# Nanobody substitutions against a bacterial transcriptional regulator

The nanobody covers a patch of helix and neighboring loop on a transcriptional regulator from Pseudomonadota. This surface mixes acidic, polar and nonpolar side chains.

Target sequence: MGIIKKETNVTPTFSEKPTPEEVKAARINAGLTQVQAAARFGYSLRNWQAKEDAGSNGRSLSIGEYELLLLMGNSHPTLVATHRVVTKLTNK

Starting nanobody: EVKLVESGGGLVQPGGSLRLSCAASGSISGFLYMGWYRQTPGKQRDLVADIYNSGYILYGDSVKGRFTISRDNTKNTVYLQMNSLKPEDTAVYYCYGLTGSRQSYWGQGTQVTVSS

Predicted structure:
């Protein structure tokens, strides 16, 4: 019988989906245009624009999508992400 | 916990200049953006200027070309240079910041009065 390692607390970082203003701010900090953000997250441009429109009743980003966007903009409250570093092996 | 404290408000004649400062009691590196909003009695707070963590800047239409927002991360301070002031710029100016942790902070406000 194997011992299952007890998981750490997996409570979500956020309890609510982001507001349109929060989505816009996180995108800007990630250095993405709306077109780029839509493509990166698998949305149409129109659908992405609705996520940033305060007058829209459309769906926002999921909490997980928002966390990724914050990580891309180095604005996540508890986590950091780094690009994978390609280390060249140098020969003479 | 961060506190925002504005300074630099006052009375100035039309065409004059003022520089507002917003000092934070802690690091501002975790903010998505910081900025300035203004309010006249009986109205909602209007955007004056936002500066994003990335350095992107957004101005309200009525202040473009006259106001300049800037940031000094080493002093944890955001500035608003206000030039060519008009009577319509008379308001209480509030510093504001939104963090990536869904926390928002408002300063107590500083009065700017533009009158001859």
């Amino acid at each position: 019988m194997g011992i299952i390692k007890k998981e750490t607390n997996v409570t979500p970082t956020f309890s609510e989906k982001p507001t349109p203003e929060e989505v816009k701010a996180a995108r800007i900090n990630a250095g993405l245009t709306q077109v780029q953000a839509a493509a990166r997250f698998g949305y149409s441009l129109r659908n992405w624009q609705a996520k940033e429109d305060a007058g829209s009743n459309g769906r926002s980003l999921s909490i997980g999508e928002y966390e990724l966007l914050l990580l891309m903009g180095n604005s996540h409250p508890t986590l950091v992400a780094t690009h994978r570093v390609v280390t060249k092996l140098t020969n003479k | 916990e961060v506190k925002l404290v504005e300074s630099g408000g006052g009375l100035v004649q039309p065409g004059g200049s003022l520089r507002l400062s917003c000092a934070a009691s802690g690091s501002i590196s975790g903010f998505l953006y910081m900025g300035w909003y203004r309010q006249t009695p009986g109205k909602q707070r209007d955007l004056v200027a936002d500066i994003y963590n990335s350095g992107y800047i957004l101005y309200g239409d009525s202040v473009k070309g006259r106001f300049t927002i800037s940031r000094d991360n080493t002093k944890n301070t955001v500035y608003l240079q206000m030039n060519s002031l008009k009577p319509e710029d008379t308001a209480v100016y509030y510093c504001y910041g939104l963090t990536g942790s869904r926390q928002s902070y408002w300063g107590q406000g500083t009065q700017v009065t533009v009158s001859s």

Numbering is sequential along each chain and follows no antibody scheme. Every structure and binding outcome here is computed, and none comes from experiment. Substitutions are always in the binder, and each mutant is compared with the baseline, the best design up to that point.

## 1. N53L and Y56H

In CDR2, Asn53 makes a backbone hydrogen bond to target Asn29, and Tyr56 rests on target Ile28. Predicted affinity rises, and this mutant becomes the baseline. Leu53 keeps the bond and reaches target Ser75, while His56 stays on Ile28. The added packing may explain the gain, though neither substitution is tested alone.

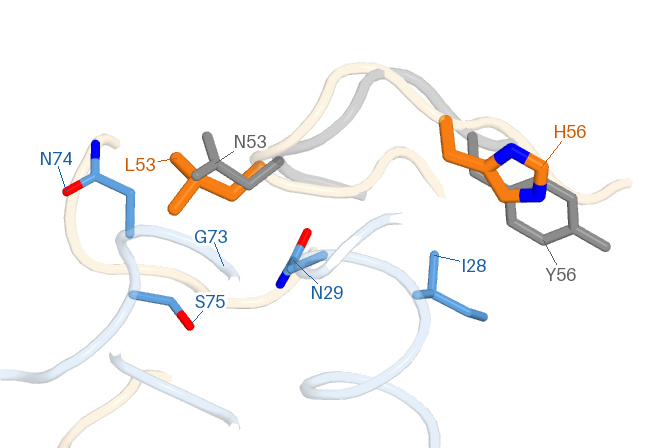
N53L and Y56H near target Ile28, Asn29 and Ser75, with old side chains gray, new ones orange and target residues blue. Each close-up shows one of several predicted models, with close polar atoms joined by dashes; the text counts only contacts that most of the models share.

## 2. Y52W, L53Y and L58M

Tyr52 lies across target Ala25, Ile28 and Asn29, Leu53 meets Asn29 and Ser75, and Leu58 grazes Lys24 and Ile28. The mutant scores far below the baseline. No reliable binding mode emerges, perhaps because two enlarged neighbors crowd the helix.

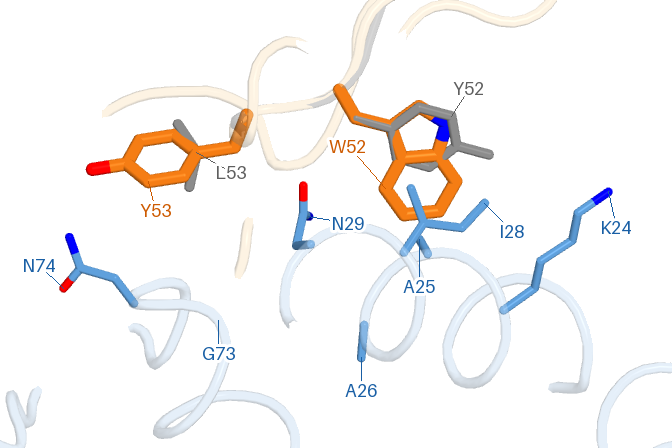
Y52W and L53Y, overlaid on the earlier pose, near target Ala25, Ile28 and Asn29.

## 3. Y33H and H56V

Tyr33 in CDR1 hydrogen-bonds to target Glu21 and contacts Ala25, while His56 touches Ile28. Predicted affinity falls sharply. The binder's placement becomes uncertain. Histidine's smaller, more polar ring may cover this spot poorly, but valine could also be responsible.

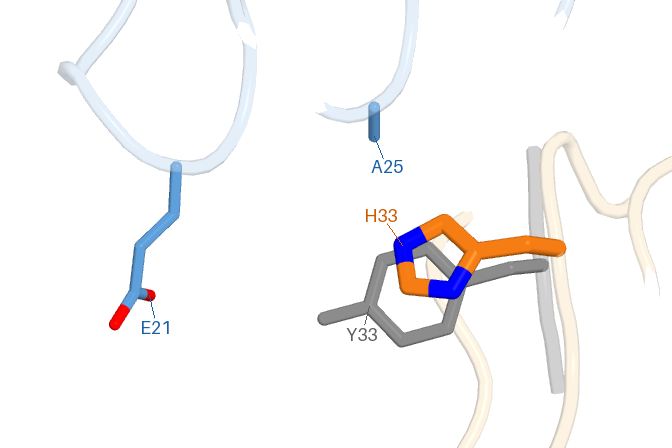
Y33H beside target Glu21 and Ala25.

## 4. L32I and S101G

Leu32 touches target Ala25 and makes a backbone hydrogen bond to Asn29, while Ser101 in CDR3 brushes Pro77. Predicted affinity is essentially unchanged, so the baseline stays. Ile32 contacts target Ala25, Asn29 and Leu70 without the bond, Gly101 remains peripheral, and binder Tyr33 loses its packing against target Glu21. Gains and losses plausibly cancel.

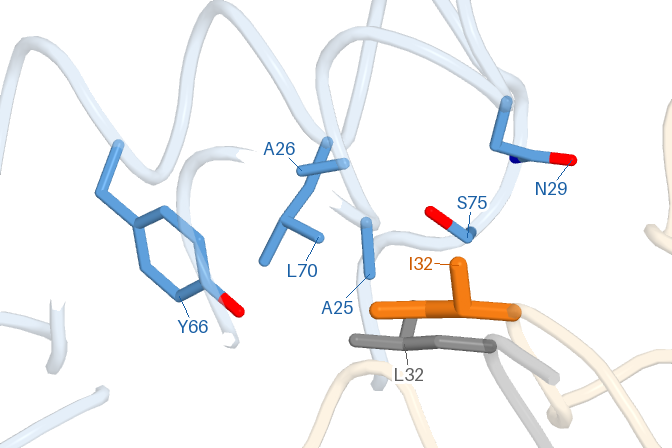
L32I near target Ala25, Asn29 and Leu70.

## 5. S54A, H56K and L98I

Ser54 sits against target Asn29 with a backbone hydrogen bond, His56 touches Ile28, and Leu98 meets Glu22. The combination is computed to be strongly unfavorable. Without a dependable model of the complex, the cost cannot be divided among the lost hydroxyl, added charge and altered branching.

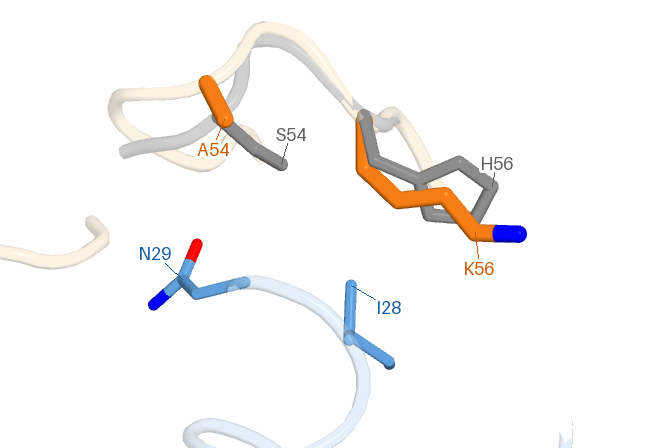
S54A and H56K, overlaid on the earlier pose, near target Ile28 and Asn29.

## 6. S54F and H56I

Ser54 and His56 cover adjacent target residues, Asn29 and Ile28. This pair scores far below the baseline. The binder finds no convincing placement, so making these positions more hydrophobic does not appear sufficient for a good fit.

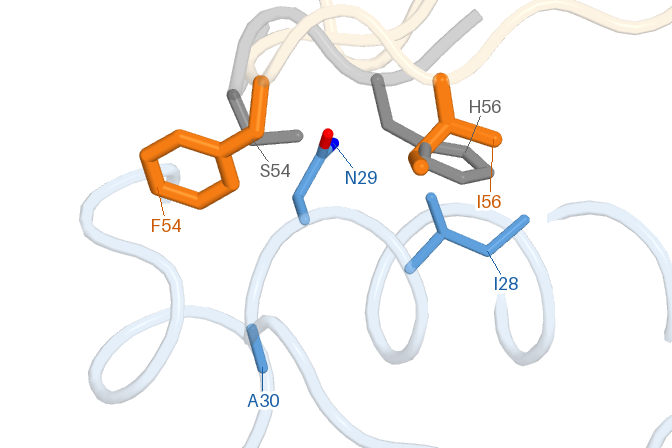
S54F and H56I near target Ile28 and Asn29.

## 7. L58K and S104K

Leu58 skims target Lys24 and Ile28, and Ser104 has no persistent target contact. Predicted affinity falls. Lys58 lies close to target Lys24, while Lys104 still makes no lasting contact. Repulsion between the neighboring positive charges is the likeliest cause.

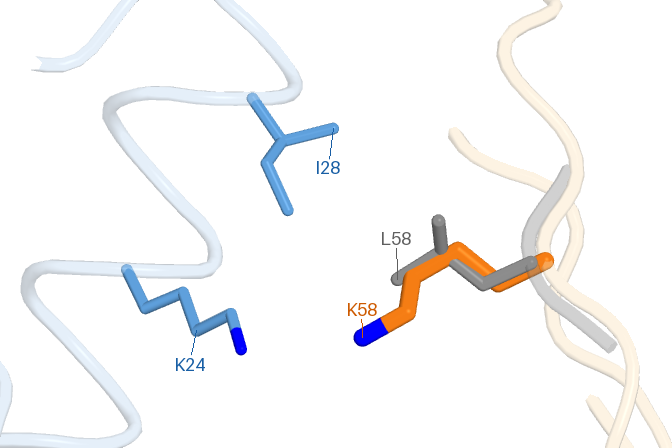
L58K beside target Lys24 and Ile28.

## 8. L53N and S54R

Both Leu53 and Ser54 make backbone hydrogen bonds to target Asn29, and Leu53 also reaches Ser75. The substitutions are computed to be highly unfavorable. The complex is not reliably modelled. Since the starting design accommodates Asn53, suspicion falls mainly on the long, charged Arg54.

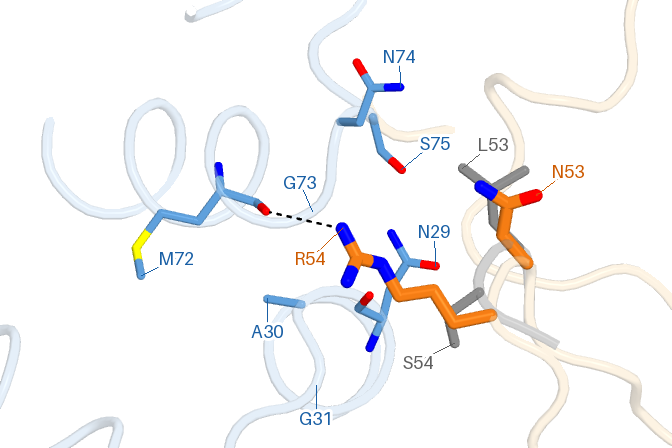
L53N and S54R near target Asn29, Gly73 and Ser75.

## 9. Y52F and S54R

Tyr52 spans target Ala25, Ile28 and Asn29, and Ser54 adjoins Asn29. Predicted affinity falls steeply. The docking is again uncertain. Arg54 is shared with the previous mutant, so this result says little about the tyrosine hydroxyl.

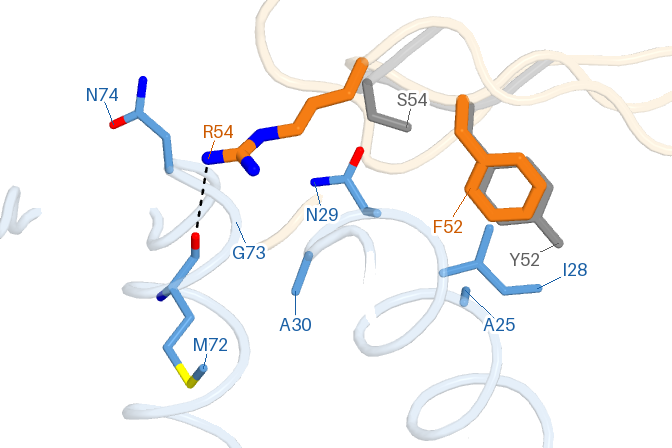
Y52F and S54R near target Ala25, Ile28 and Asn29.

## 10. L32M, Y33F and S101A

Leu32 contacts target Ala25 and Asn29, Tyr33 hydrogen-bonds to Glu21, and Ser101 grazes Pro77. The mutant scores above the baseline and replaces it. Met32 keeps the backbone bond to target Asn29 and spreads over Glu22, Ala25 and Ala26. Phe33 covers Glu21 and Ala25 without a hydrogen bond, and Ala101 settles against Pro77. Broader nonpolar contact probably outweighs the lost bond.

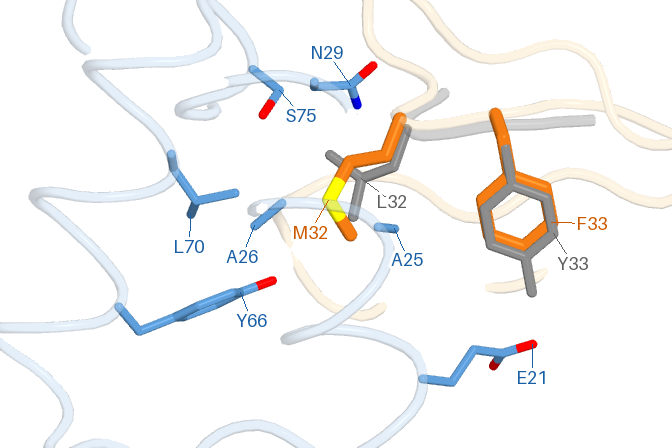
L32M and Y33F near target Glu21, Ala25, Ala26 and Asn29.

## 11. F33M, L53N and S54E

Phe33 covers target Glu21 and Ala25, while Leu53 and Ser54 bond to Asn29. Predicted affinity falls a long way. Glu54 retains its bond, but Met33 and Asn53 make only glancing contact. Binder Met32 gains target Ser75 while losing Glu22 and its bond to Asn29, and binder Tyr52 also leaves Asn29. The hold on the helix seems to loosen.

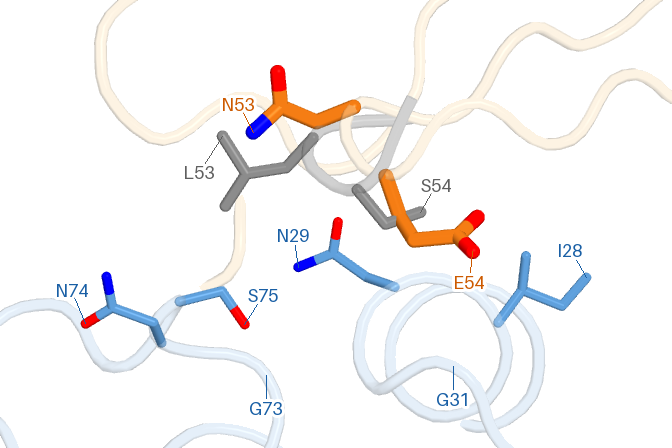
L53N and S54E near target Ile28, Asn29 and Ser75.

## 12. Y52D and L98R

Tyr52 covers target Ala25, Ile28 and Asn29, and Leu98 lies against Glu21 and Glu22. The result is far below the baseline score. No trustworthy pose appears. Arginine could in principle pair with the glutamates, but any such benefit may be outweighed by lost aromatic and leucine packing.

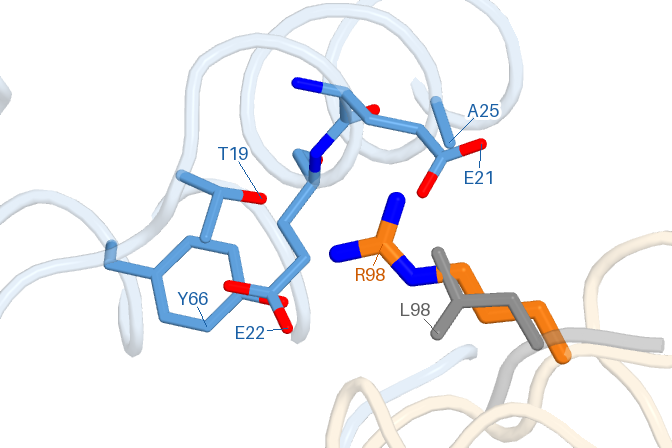
L98R, overlaid on the earlier pose, near target Glu21 and Glu22.

## 13. H56D and G100M

His56 rests on target Ile28, and Gly100 only skirts Phe14, Tyr66, Leu70, Ser75 and Pro77. The pair is computed to be favorable and becomes the baseline. Asp56 stays on Ile28, and Met100 lies against Ser75 and Pro77. Binder Tyr96 gains contact with target Glu21, while Met32 gives up Glu22 and Ala101 gives up Pro77. Methionine plausibly fills space that glycine leaves empty, although Asp56 may contribute.

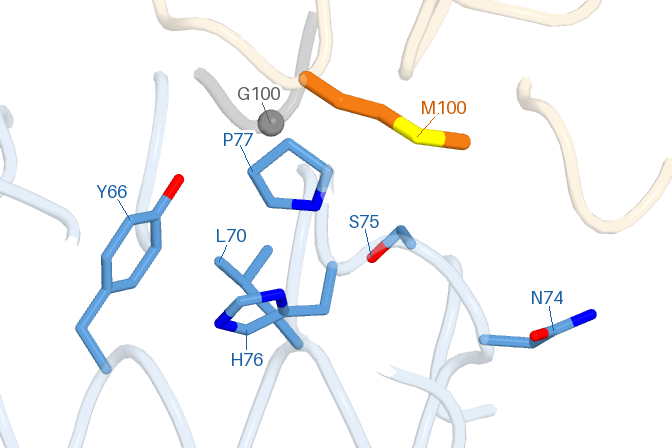
G100M near target Leu70, Ser75 and Pro77.

## 14. M32L, Y52T and S54D

Met32 now touches target Ala25, Ala26 and Leu70, and it engages Asn29 along with Tyr52 and Ser54. Predicted affinity falls greatly. The binder's position is unresolved. Earlier baselines tolerate Leu32, so the lost ring at 52 or the new charge at 54 is the likelier cause.

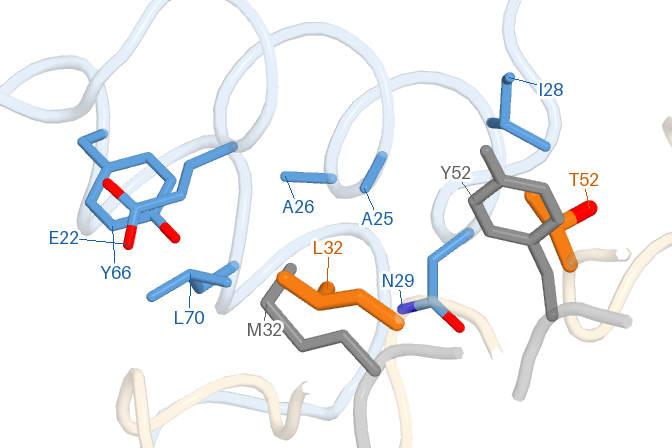
M32L and Y52T near target Ala25, Ile28, Asn29 and Leu70.

## 15. F33H, L53N and S54H

Phe33 contacts target Glu21 and Ala25, while Leu53 and Ser54 engage Asn29. This mutant scores far below the baseline. The pose shifts: His33 loses steady contact, Asn53 bonds to the backbone of target Ala25, and His54 moves onto Lys24 and Ile28. Binder Met100 picks up target Asn29, but Met32 loses Ala26, Leu70 and its bond to Asn29. The new contacts apparently compensate poorly.

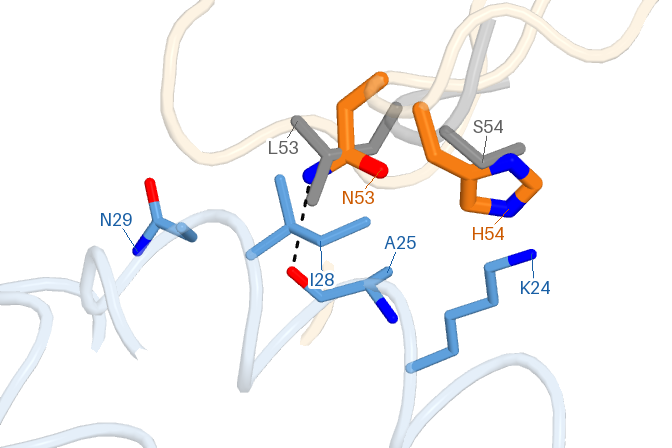
L53N and S54H near target Lys24, Ala25, Ile28 and Asn29, with the old binder overlaid on the new pose.

## 16. L53I and R102Y

Leu53 meets target Asn29 and Ser75. Arg102 lies against target Phe14, forms a salt bridge with Glu22, and hydrogen-bonds to the backbone of Glu16 and Lys17. The change is computed to be very unfavorable. No credible complex results, plausibly because uncharged tyrosine cannot reproduce arginine's network, though Ile53 may add to the loss.

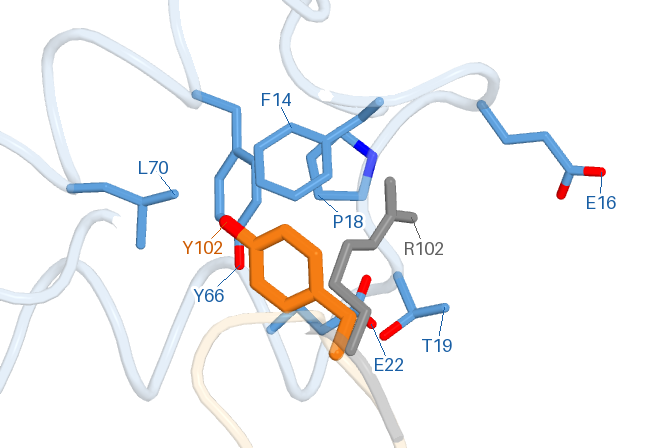
R102Y, overlaid on the earlier pose, near target Phe14, Glu16 and Glu22.

## 17. S54T, L98Y and M100T

Ser54 bonds to target Asn29, Leu98 contacts Glu21 and Glu22, and Met100 covers Ser75 and Pro77. Predicted affinity falls heavily. Tyr98 hydrogen-bonds to Glu22 and Thr100 keeps both contacts, but Thr54 loses its bond. Binder Met32 leaves target Leu70, Leu53 trades Ser75 for packing against Asn29, and Tyr96 loses a hydrogen bond to Glu21. Binder Asp50 also approaches target Glu21, so repulsion may compound these losses.

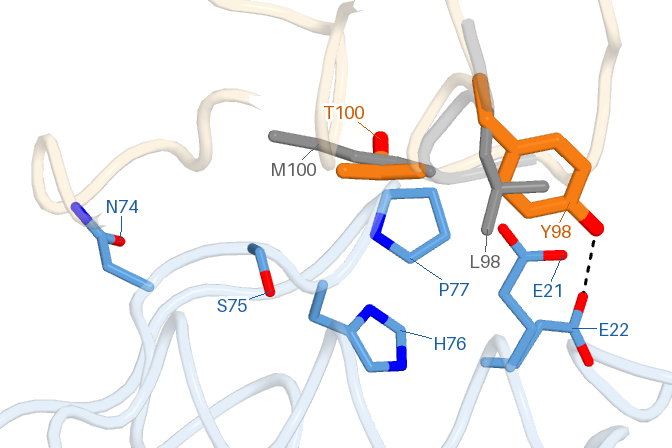
L98Y and M100T near target Glu21, Glu22, Ser75 and Pro77.

## 18. L53V and R102H

Leu53 reaches target Asn29 and Ser75, while Arg102 ties Glu22 to the loop holding Glu16 and Lys17. The mutant scores far below the baseline. Val53 keeps the bond to Asn29 but misses Ser75. His102 touches Phe14 and hydrogen-bonds to Glu22 and Tyr66, yet lacks the salt bridge and the bonds to the loop backbone. Shorter reach at both positions and the lost charge probably matter.

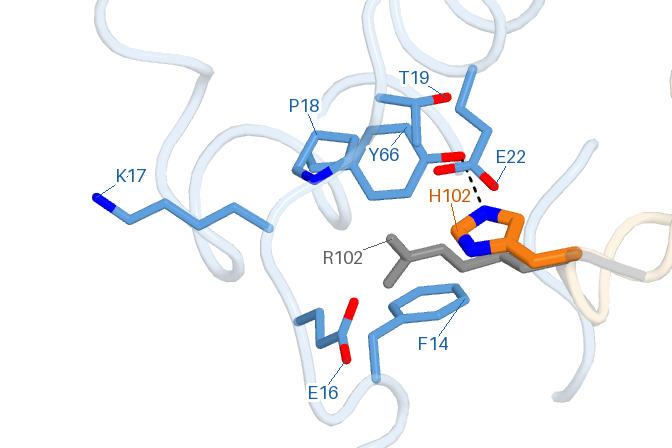
R102H near target Phe14, Glu16, Lys17, Glu22 and Tyr66.

## What this target wants from a binder

The best design is mutant 13, which carries L32M, Y33F, N53L, Y56D, G100M and S101A relative to the start. Its predicted affinity is far higher than the starting design's, and its interface is confidently modelled.

Final sequence: EVKLVESGGGLVQPGGSLRLSCAASGSISGFMFMGWYRQTPGKQRDLVADIYLSGDILYGDSVKGRFTISRDNTKNTVYLQMNSLKPEDTAVYYCYGLTMARQSYWGQGTQVTVSS

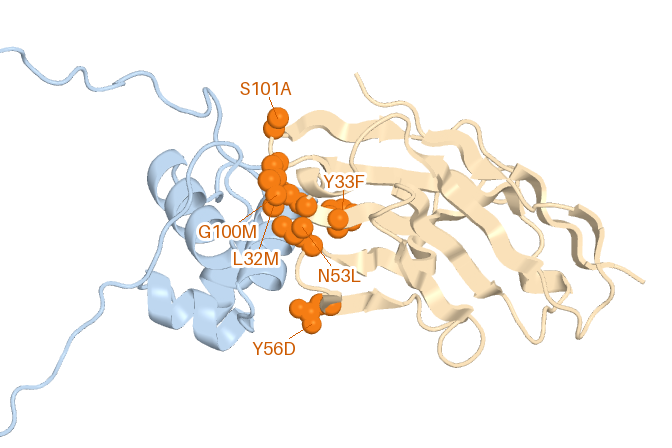
The final complex, with the target pale blue, the binder pale orange and side chains that differ from the start as orange spheres.

The predictions favor nonpolar cover for the target helix around Ala25: flexible methionine at binder position 32, phenylalanine at 33 and tyrosine at 52. Backbone hydrogen bonds from binder positions 32, 53 and 54 converge on target Asn29. Leucine at 53 adds reach to target Ser75, and small, polar serine seems to suit 54, where every replacement appears in a much poorer mutant. Position 56, beside target Ile28, accepts tyrosine, histidine or aspartate.

In CDR3, the models favor Tyr96 and Leu98 against the target's Glu21 and Glu22 patch, and Met100 against target Ser75 and Pro77. Arg102 supplies the length and positive charge to engage both target Glu22 and the nearby loop backbone.

The predictions argue against replacing Tyr52, Ser54, Leu98 or Arg102, putting histidine or methionine at 33, and placing like charges together, as with binder Lys58 beside target Lys24. Because every mutant combines substitutions, these preferences for individual positions remain inferences.